A loop histidine in the liver-like fatty acid-binding protein of Liolophura japonica marks the site for this nanobody, which also reaches the target's helices and strands. All structures and changes in binding here come from computation, not experiment.

Target: MDKFVGKWEQTATENMENYLKATDVPESDIKKALELLGSGLHETIEISGNDVTITESGNTSSNQQVKKGTLGQEVDFTYHSGQTCKLLFSLEGGDLVETTKGKHTTRVVRKVDGNTMTHLLTAGNVTATRTFKKP

Starting nanobody: QVQLQESGGGLVQAGGSLRLSCAASGTFSSYFVTGWYRQAPGKQREWVAGITGDGTTYYADFVKGRFTISRDNAKNTVFLQMNSLKPEDTAVYYCNRSLEGFPSVRLPWGKGTQVTVSS

Here is the predicted structure of the unmutated complex.
């Protein structure tokens, strides 16, 4: 679990356009959504025992979102926007898996190899990748 | 660039009403969640109300029953109707939009609109 801990900065994305389409983002909004996803993003992961805290930071310091859970325990979660979902963190083959069940069901698999972390995002049959590095 | 502009603030007596407007350039998306936030001096910015792309509304507990969020898609505008205002509602009010599914990814904050509620 220690391999996930730290501050991670997004450096690349792959196939995010198709992922957004699979999550029903309208064609007219795809360009703006990709622009927003490509700027200034980072996350900080803290782990204490089975407790996971992920702080996702956006394009300004005031755009943080904190996700908190205990491995294997589904919790009610409220985004900073007021939206609600069920949030579950789990370990699968040494990878940190985040499952959210709300309007859509989404799955994010975090894989670490050295100083590189990859998010694999899945919606239906579409998989997208966000790549992060330690500064 | 897409920008959000807040308006409709002002000075009002306790028990009064104000209607705030959040205008955006460009098209509203069902996947951009629009929220109203407020910040009093020396306090953190706090969420007040939100409306999702499909029209579902959410409210913070402290404003439930007094405030109503609504949307006019033809005008690209989200409104916050504030009734039964209290001095505690005094703050700068901001609107903001985030991408559904990535709530930390949002448009830059605007200047806000001042609401002052006198006793």

Numbering runs sequentially along each chain, without an antibody scheme. Each variant is compared with the baseline, the best design so far. Substitutions are always in the binder.

## Variant 1

With S104D and L107T, predicted binding goes down. In CDR3, S104 hydrogen-bonds to target E56, while L107 grazes target L36. Aspartate might repel the glutamate, but the variant yields no reliable pose to check.

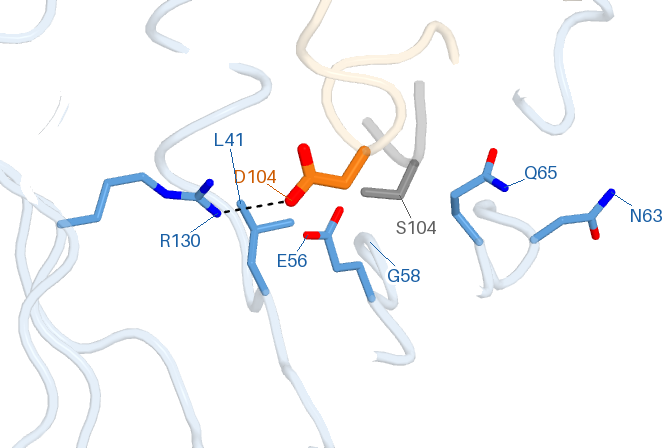
S104D is shown near target E56 and R130, with the old side chain gray, the new one orange and target residues blue. Here and below, any dashes link polar atoms that lie close in one sampled model; the text goes by what most predictions agree on, which may be fewer bonds.

## Variant 2

Between the baseline and the F102I, S104V variant, the better predicted binder is the baseline. There, F102 nestles against target M16, Y19, L37 and L121. Isoleucine may fill this hydrophobic patch less well, and valine lacks serine's hydroxyl, though the new pose is uncertain.

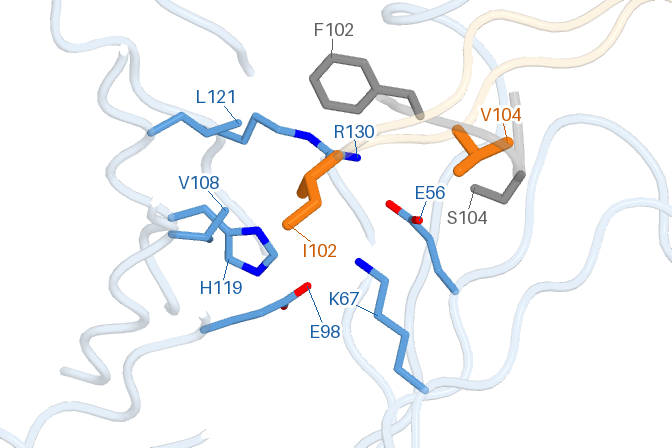
F102I and S104V are laid onto the earlier pose near target E56, L121 and R130.

## Variant 3

If the binder takes on Y31K, T52I and Y58D, its engagement will likely be impaired. Y31 rests on target P26, T52 on target Q83, and Y58 on target G82 and Q83. Trading two rings for charges may cost packing, but no dependable structure emerges.

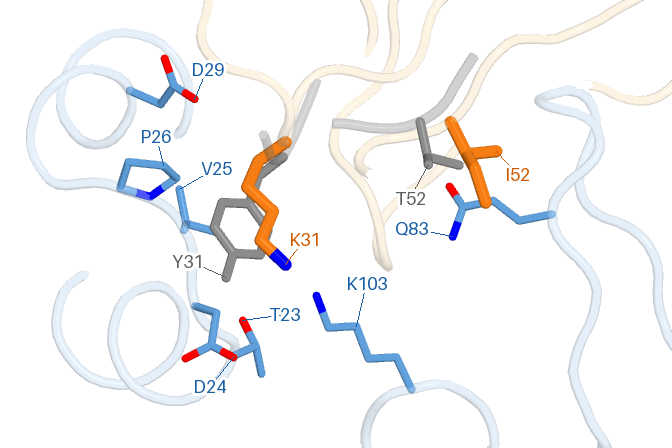
Y31K and T52I appear with target P26, D29 and Q83.

## Variant 4

The binder carrying Y31F and S104D shows essentially no change in predicted affinity, so the baseline stands. F31 only brushes target P26. D104 approaches the like charge of target E56 but forms a salt bridge with target R130, and these effects may cancel.

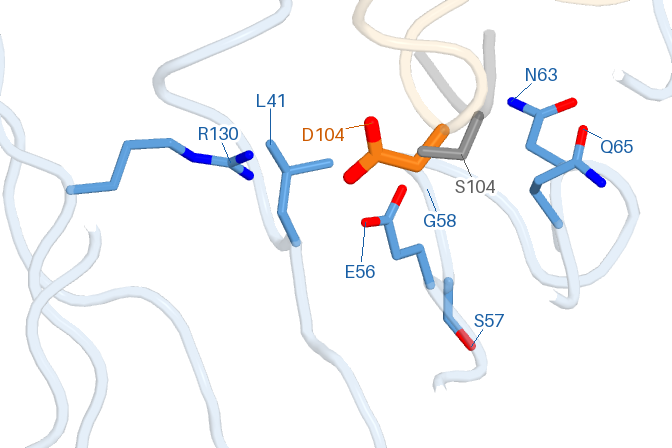
S104D is shown with target E56, S57 and R130.

## Variant 5

The expected effect of T27A, S29K and F102N on affinity is detrimental. In the baseline, T27 skims target D29 and S29 hydrogen-bonds to it. The variant cannot be placed confidently, but polar asparagine seems a poor match for F102's hydrophobic surroundings.

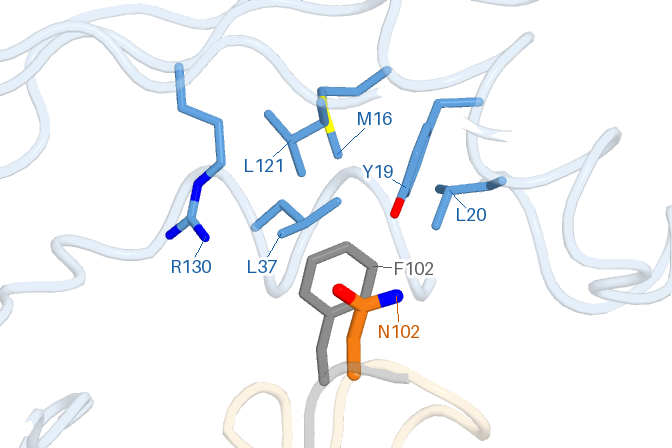
F102N appears among target M16, Y19, L37 and L121.

## Variant 6

For Y58H with R106G, the computed result is a large gain over the baseline. In CDR2, H58 keeps tyrosine's packing on target G82 and Q83, adds S81, and hydrogen-bonds to Q83. G106 replaces arginine's backbone bond to target N59 with one to N63.

The pose shifts, and framework residues Y37 and W47 now hydrogen-bond to target H80, the loop histidine. Glycine's flexibility may allow this, though neither substitution is tested alone. Both carry forward.

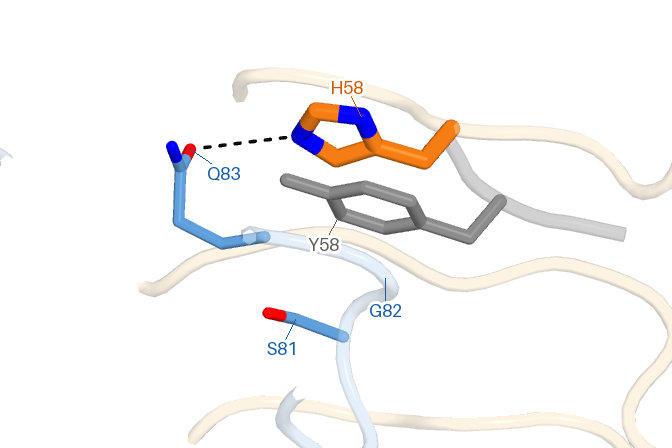
Y58H is shown beside target S81, G82 and Q83.

## Variant 7

With G50T and P108S, modelled binding drops sharply. T50 gains a hydrogen bond to the backbone of target S81, while S108 loses proline's faint contact with target S62 and N63. Binder Y37 and W47 lose their bonds to target H80, suggesting that bulk at position 50 disturbs its neighbors.

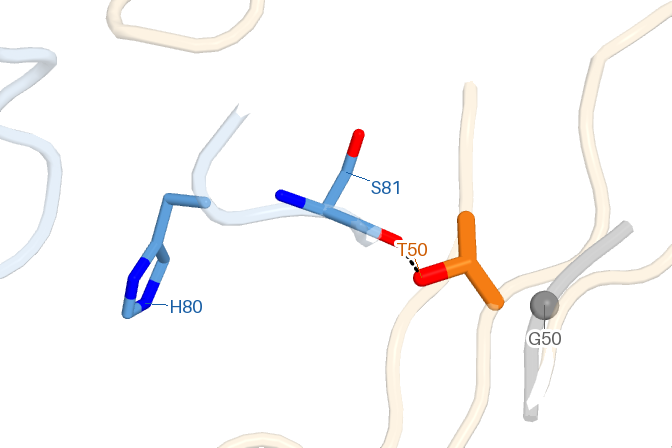
G50T is shown beside target H80 and S81.

## Variant 8

Of the baseline and the H58N, V105I, L107D variant, the baseline is predicted to bind far better. N58 keeps only target G82, and D107 loses leucine's backbone bond to target N63. I105 retains valine's partners, target L36, L37 and L41, making the other two substitutions likelier causes.

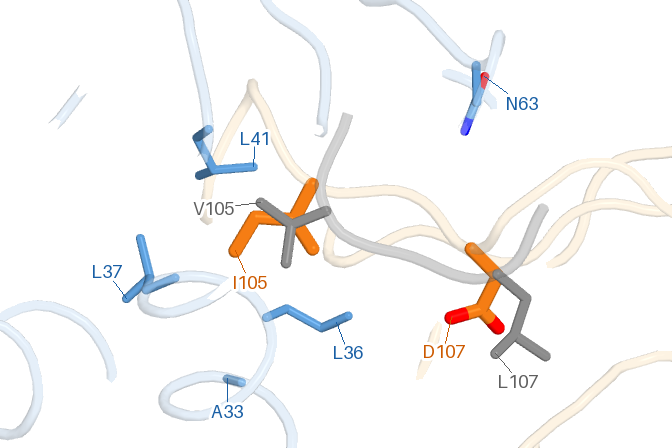
V105I and L107D appear with target L36, L37, L41 and N63.

## Variant 9

Given G50L, D54L and S104N, engagement will likely be severely impaired. Leucine cannot keep D54's salt bridge to target K103, and at position 50 it may crowd target H80 and S81. S104 lies against target E56 and S57, but asparagine's fit is unknown without a trustworthy pose.

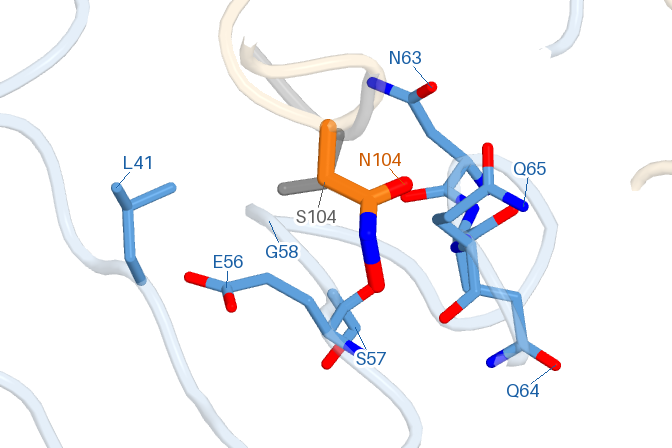
S104N is shown near target E56, S57 and Q65.

## Variant 10

Compared with the baseline, the binder carrying G35I and L107I shows about the same predicted affinity, and neither is kept. I35 packs against target H80, but binder Y37 loses its bond to that histidine. The backbone bond from position 107 to target N63 disappears, while binder W109 gains a bond to target S62. Gains and losses plausibly balance.

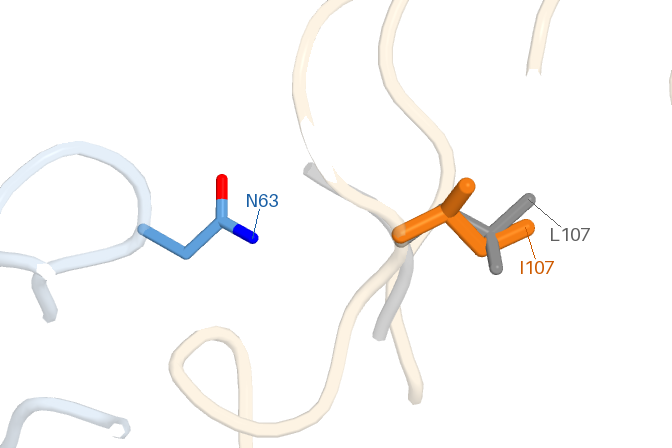
L107I is shown with target N63.

## Variant 11

The expected effect of I51V, N96A and L99R is beneficial, and all three enter the baseline. R99 exchanges leucine's packing on target V25 and A33 for a hydrogen bond to target T23, a reach suited to its long, polar-tipped side chain. V51 still grazes target S81, and A96 still meets target H80. The pose shifts, with binder F102 leaving target M16 for K67, so the gain may extend beyond one bond.

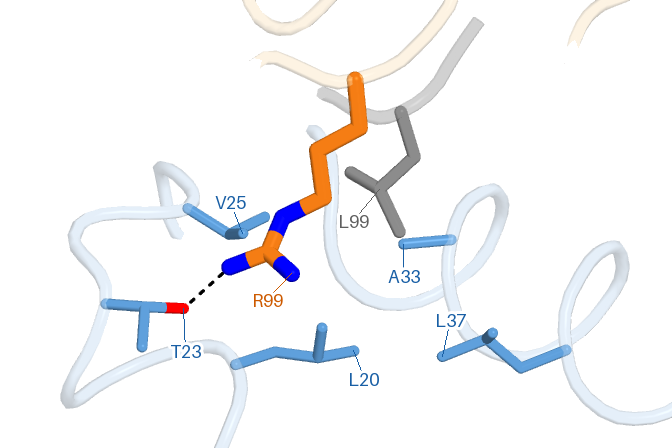
L99R appears with target T23, V25 and A33.

## Variant 12

For A96N with S104G, the computed result is a large loss. N96 lies against target N63 instead of H80, while position 104 makes only glancing contacts before and after. Binder F102 leaves target K67, F77 and Y79 for M16, L37 and R130, suggesting an unfavorable rearrangement of CDR3.

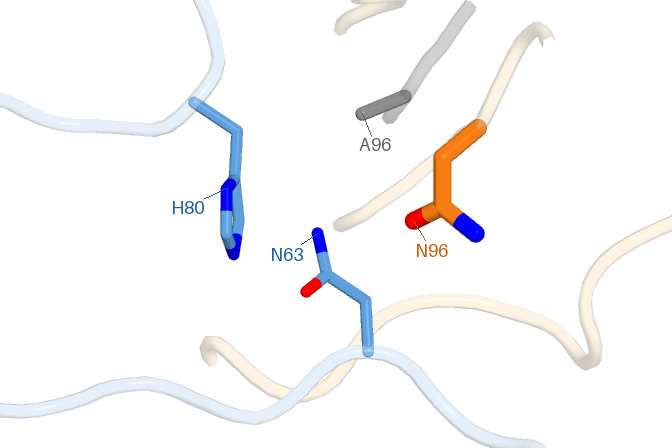
A96N is shown with target N63 and H80.

## Variant 13

With F28I, V51I and S98R, predicted binding falls steeply. Position 28 has no stable contact either way, and position 51 still skims target S81. R98 swaps serine's hydrogen bond to target Q65 for one to N63 and leans on target H80. Arginine may be too bulky here.

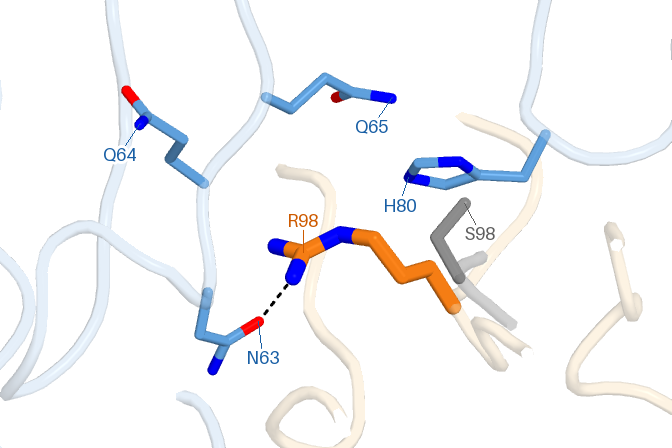
S98R appears with target N63, Q65 and H80.

## Variant 14

Between the baseline and the T52S, S104G variant, prediction favors the baseline. S52 loses threonine's packing on target S81 and Q83, and binder H58 trades its bond to target Q83 for the backbone of S81. G104 gains a backbone bond to target Q65, apparently too little to offset the missing methyl or a looser CDR3.

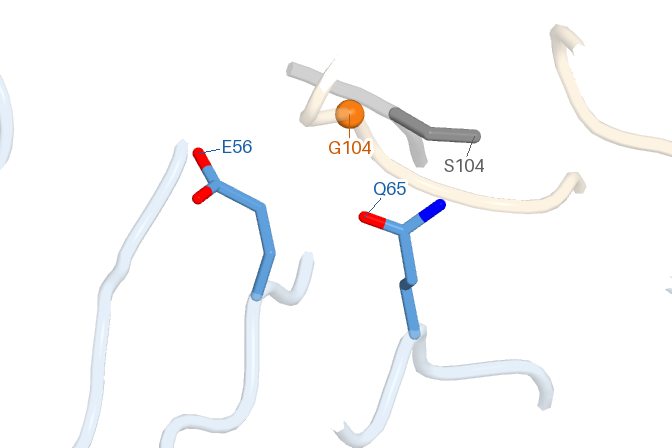
S104G is shown with target E56 and Q65.

## Variant 15

If the binder takes on G50K, R99N and F102L, engagement will likely be greatly impaired. No pose is convincing, so the reasons are conjecture. Lysine may crowd target H80 and S81, asparagine may fall short of target T23, and leucine offers no ring to target F77 and Y79.

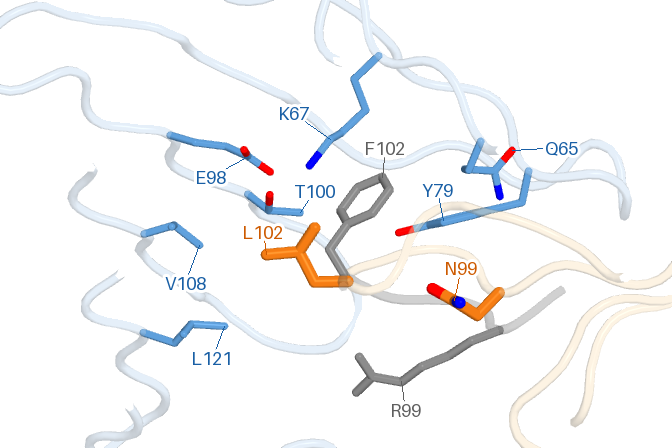
F102L and R99N are laid onto the earlier pose, with target K67, Y79 and T100.

## Variant 16

The binder carrying G50A, T52P and A96I shows a large loss of modelled affinity. A50 packs against target S81, P52 loses target Q83, and I96 stays on target H80. The pose shifts and binder R99 loses its bond to target T23, so bulk beside the histidine loop may disturb distant contacts.

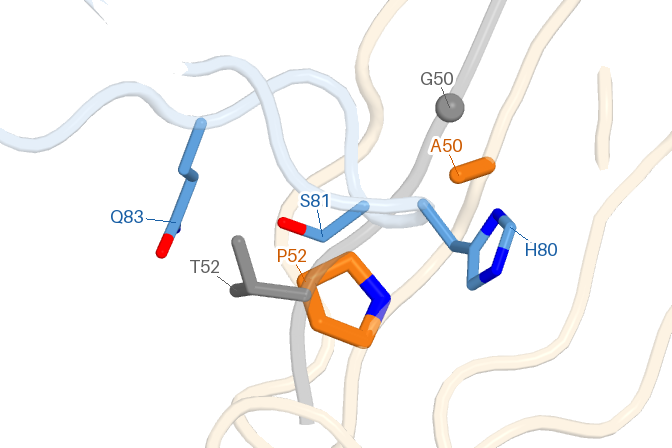
T52P and G50A appear with target H80, S81 and Q83.

## Variant 17

The expected effect of A96N and R99L is detrimental. N96 still contacts target H80, but L99 gives up the bond to target T23 to lie against A33 and L37. Binder F102 again leaves target K67, F77 and Y79. Because this reversal retains V51, I51V alone is unlikely to explain variant 11's gain.

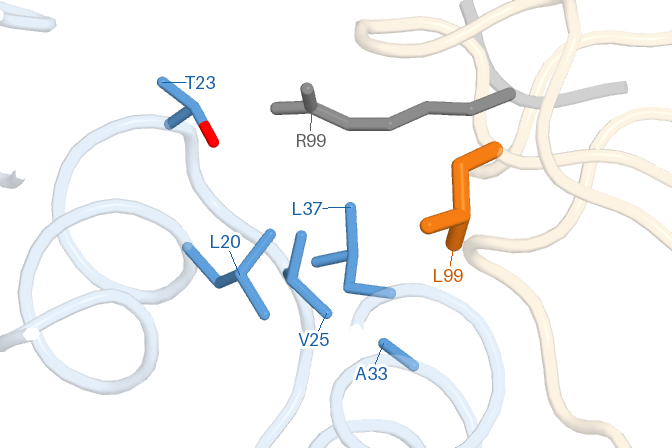
R99L is shown with target T23, A33 and L37.

## Variant 18

For Y31E with F32L, the computed result is a large loss. These CDR1 rings cover target V25, D29, A33 and L36, whereas E31 meets only target P26 and L32 holds no lasting contact. Lost packing, and perhaps repulsion from target D29, could explain the decline.

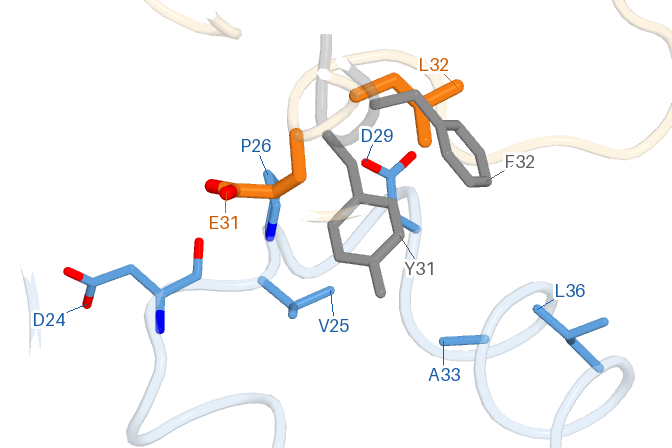
Y31E and F32L appear with target V25, P26, D29 and L36.

## The resulting design

The best design carries I51V, Y58H, N96A, L99R and R106G. It is predicted to bind far better than the start, with moderate confidence in its modelled interface.

Final nanobody: QVQLQESGGGLVQAGGSLRLSCAASGTFSSYFVTGWYRQAPGKQREWVAGVTGDGTTHYADFVKGRFTISRDNAKNTVFLQMNSLKPEDTAVYYCARSREGFPSVGLPWGKGTQVTVSS

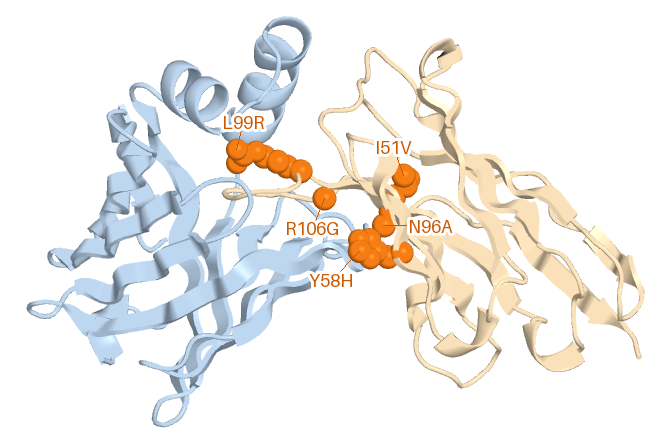
The final complex shows the target in pale blue and the binder in pale orange, with substituted side chains as orange spheres.

## What this target wants

Along the target's H80 to Q83 stretch, the predictions favor binder rings that also hydrogen-bond: Y37, W47 and H58. Compact residues accompany them, namely G50, T52, A96 and S98. Against the target's helical region, they favor aromatic Y31 and F32, with S29 and a long polar R99 bonding to target D29 and T23, respectively.

In CDR3, the favored arrangement puts aromatic F102 against target F77 and Y79, and nonpolar P103 against target M16, L37 and L121. Glycine at binder position 106 and a hydrophobic residue at 107 complete it.

The predictions disfavor every variant that enlarges G50, removes the F102 ring, makes position 107 polar or puts glycine at 104. Each of these substitutions comes with others, so treat them as patterns to avoid, with their individual effects still untested.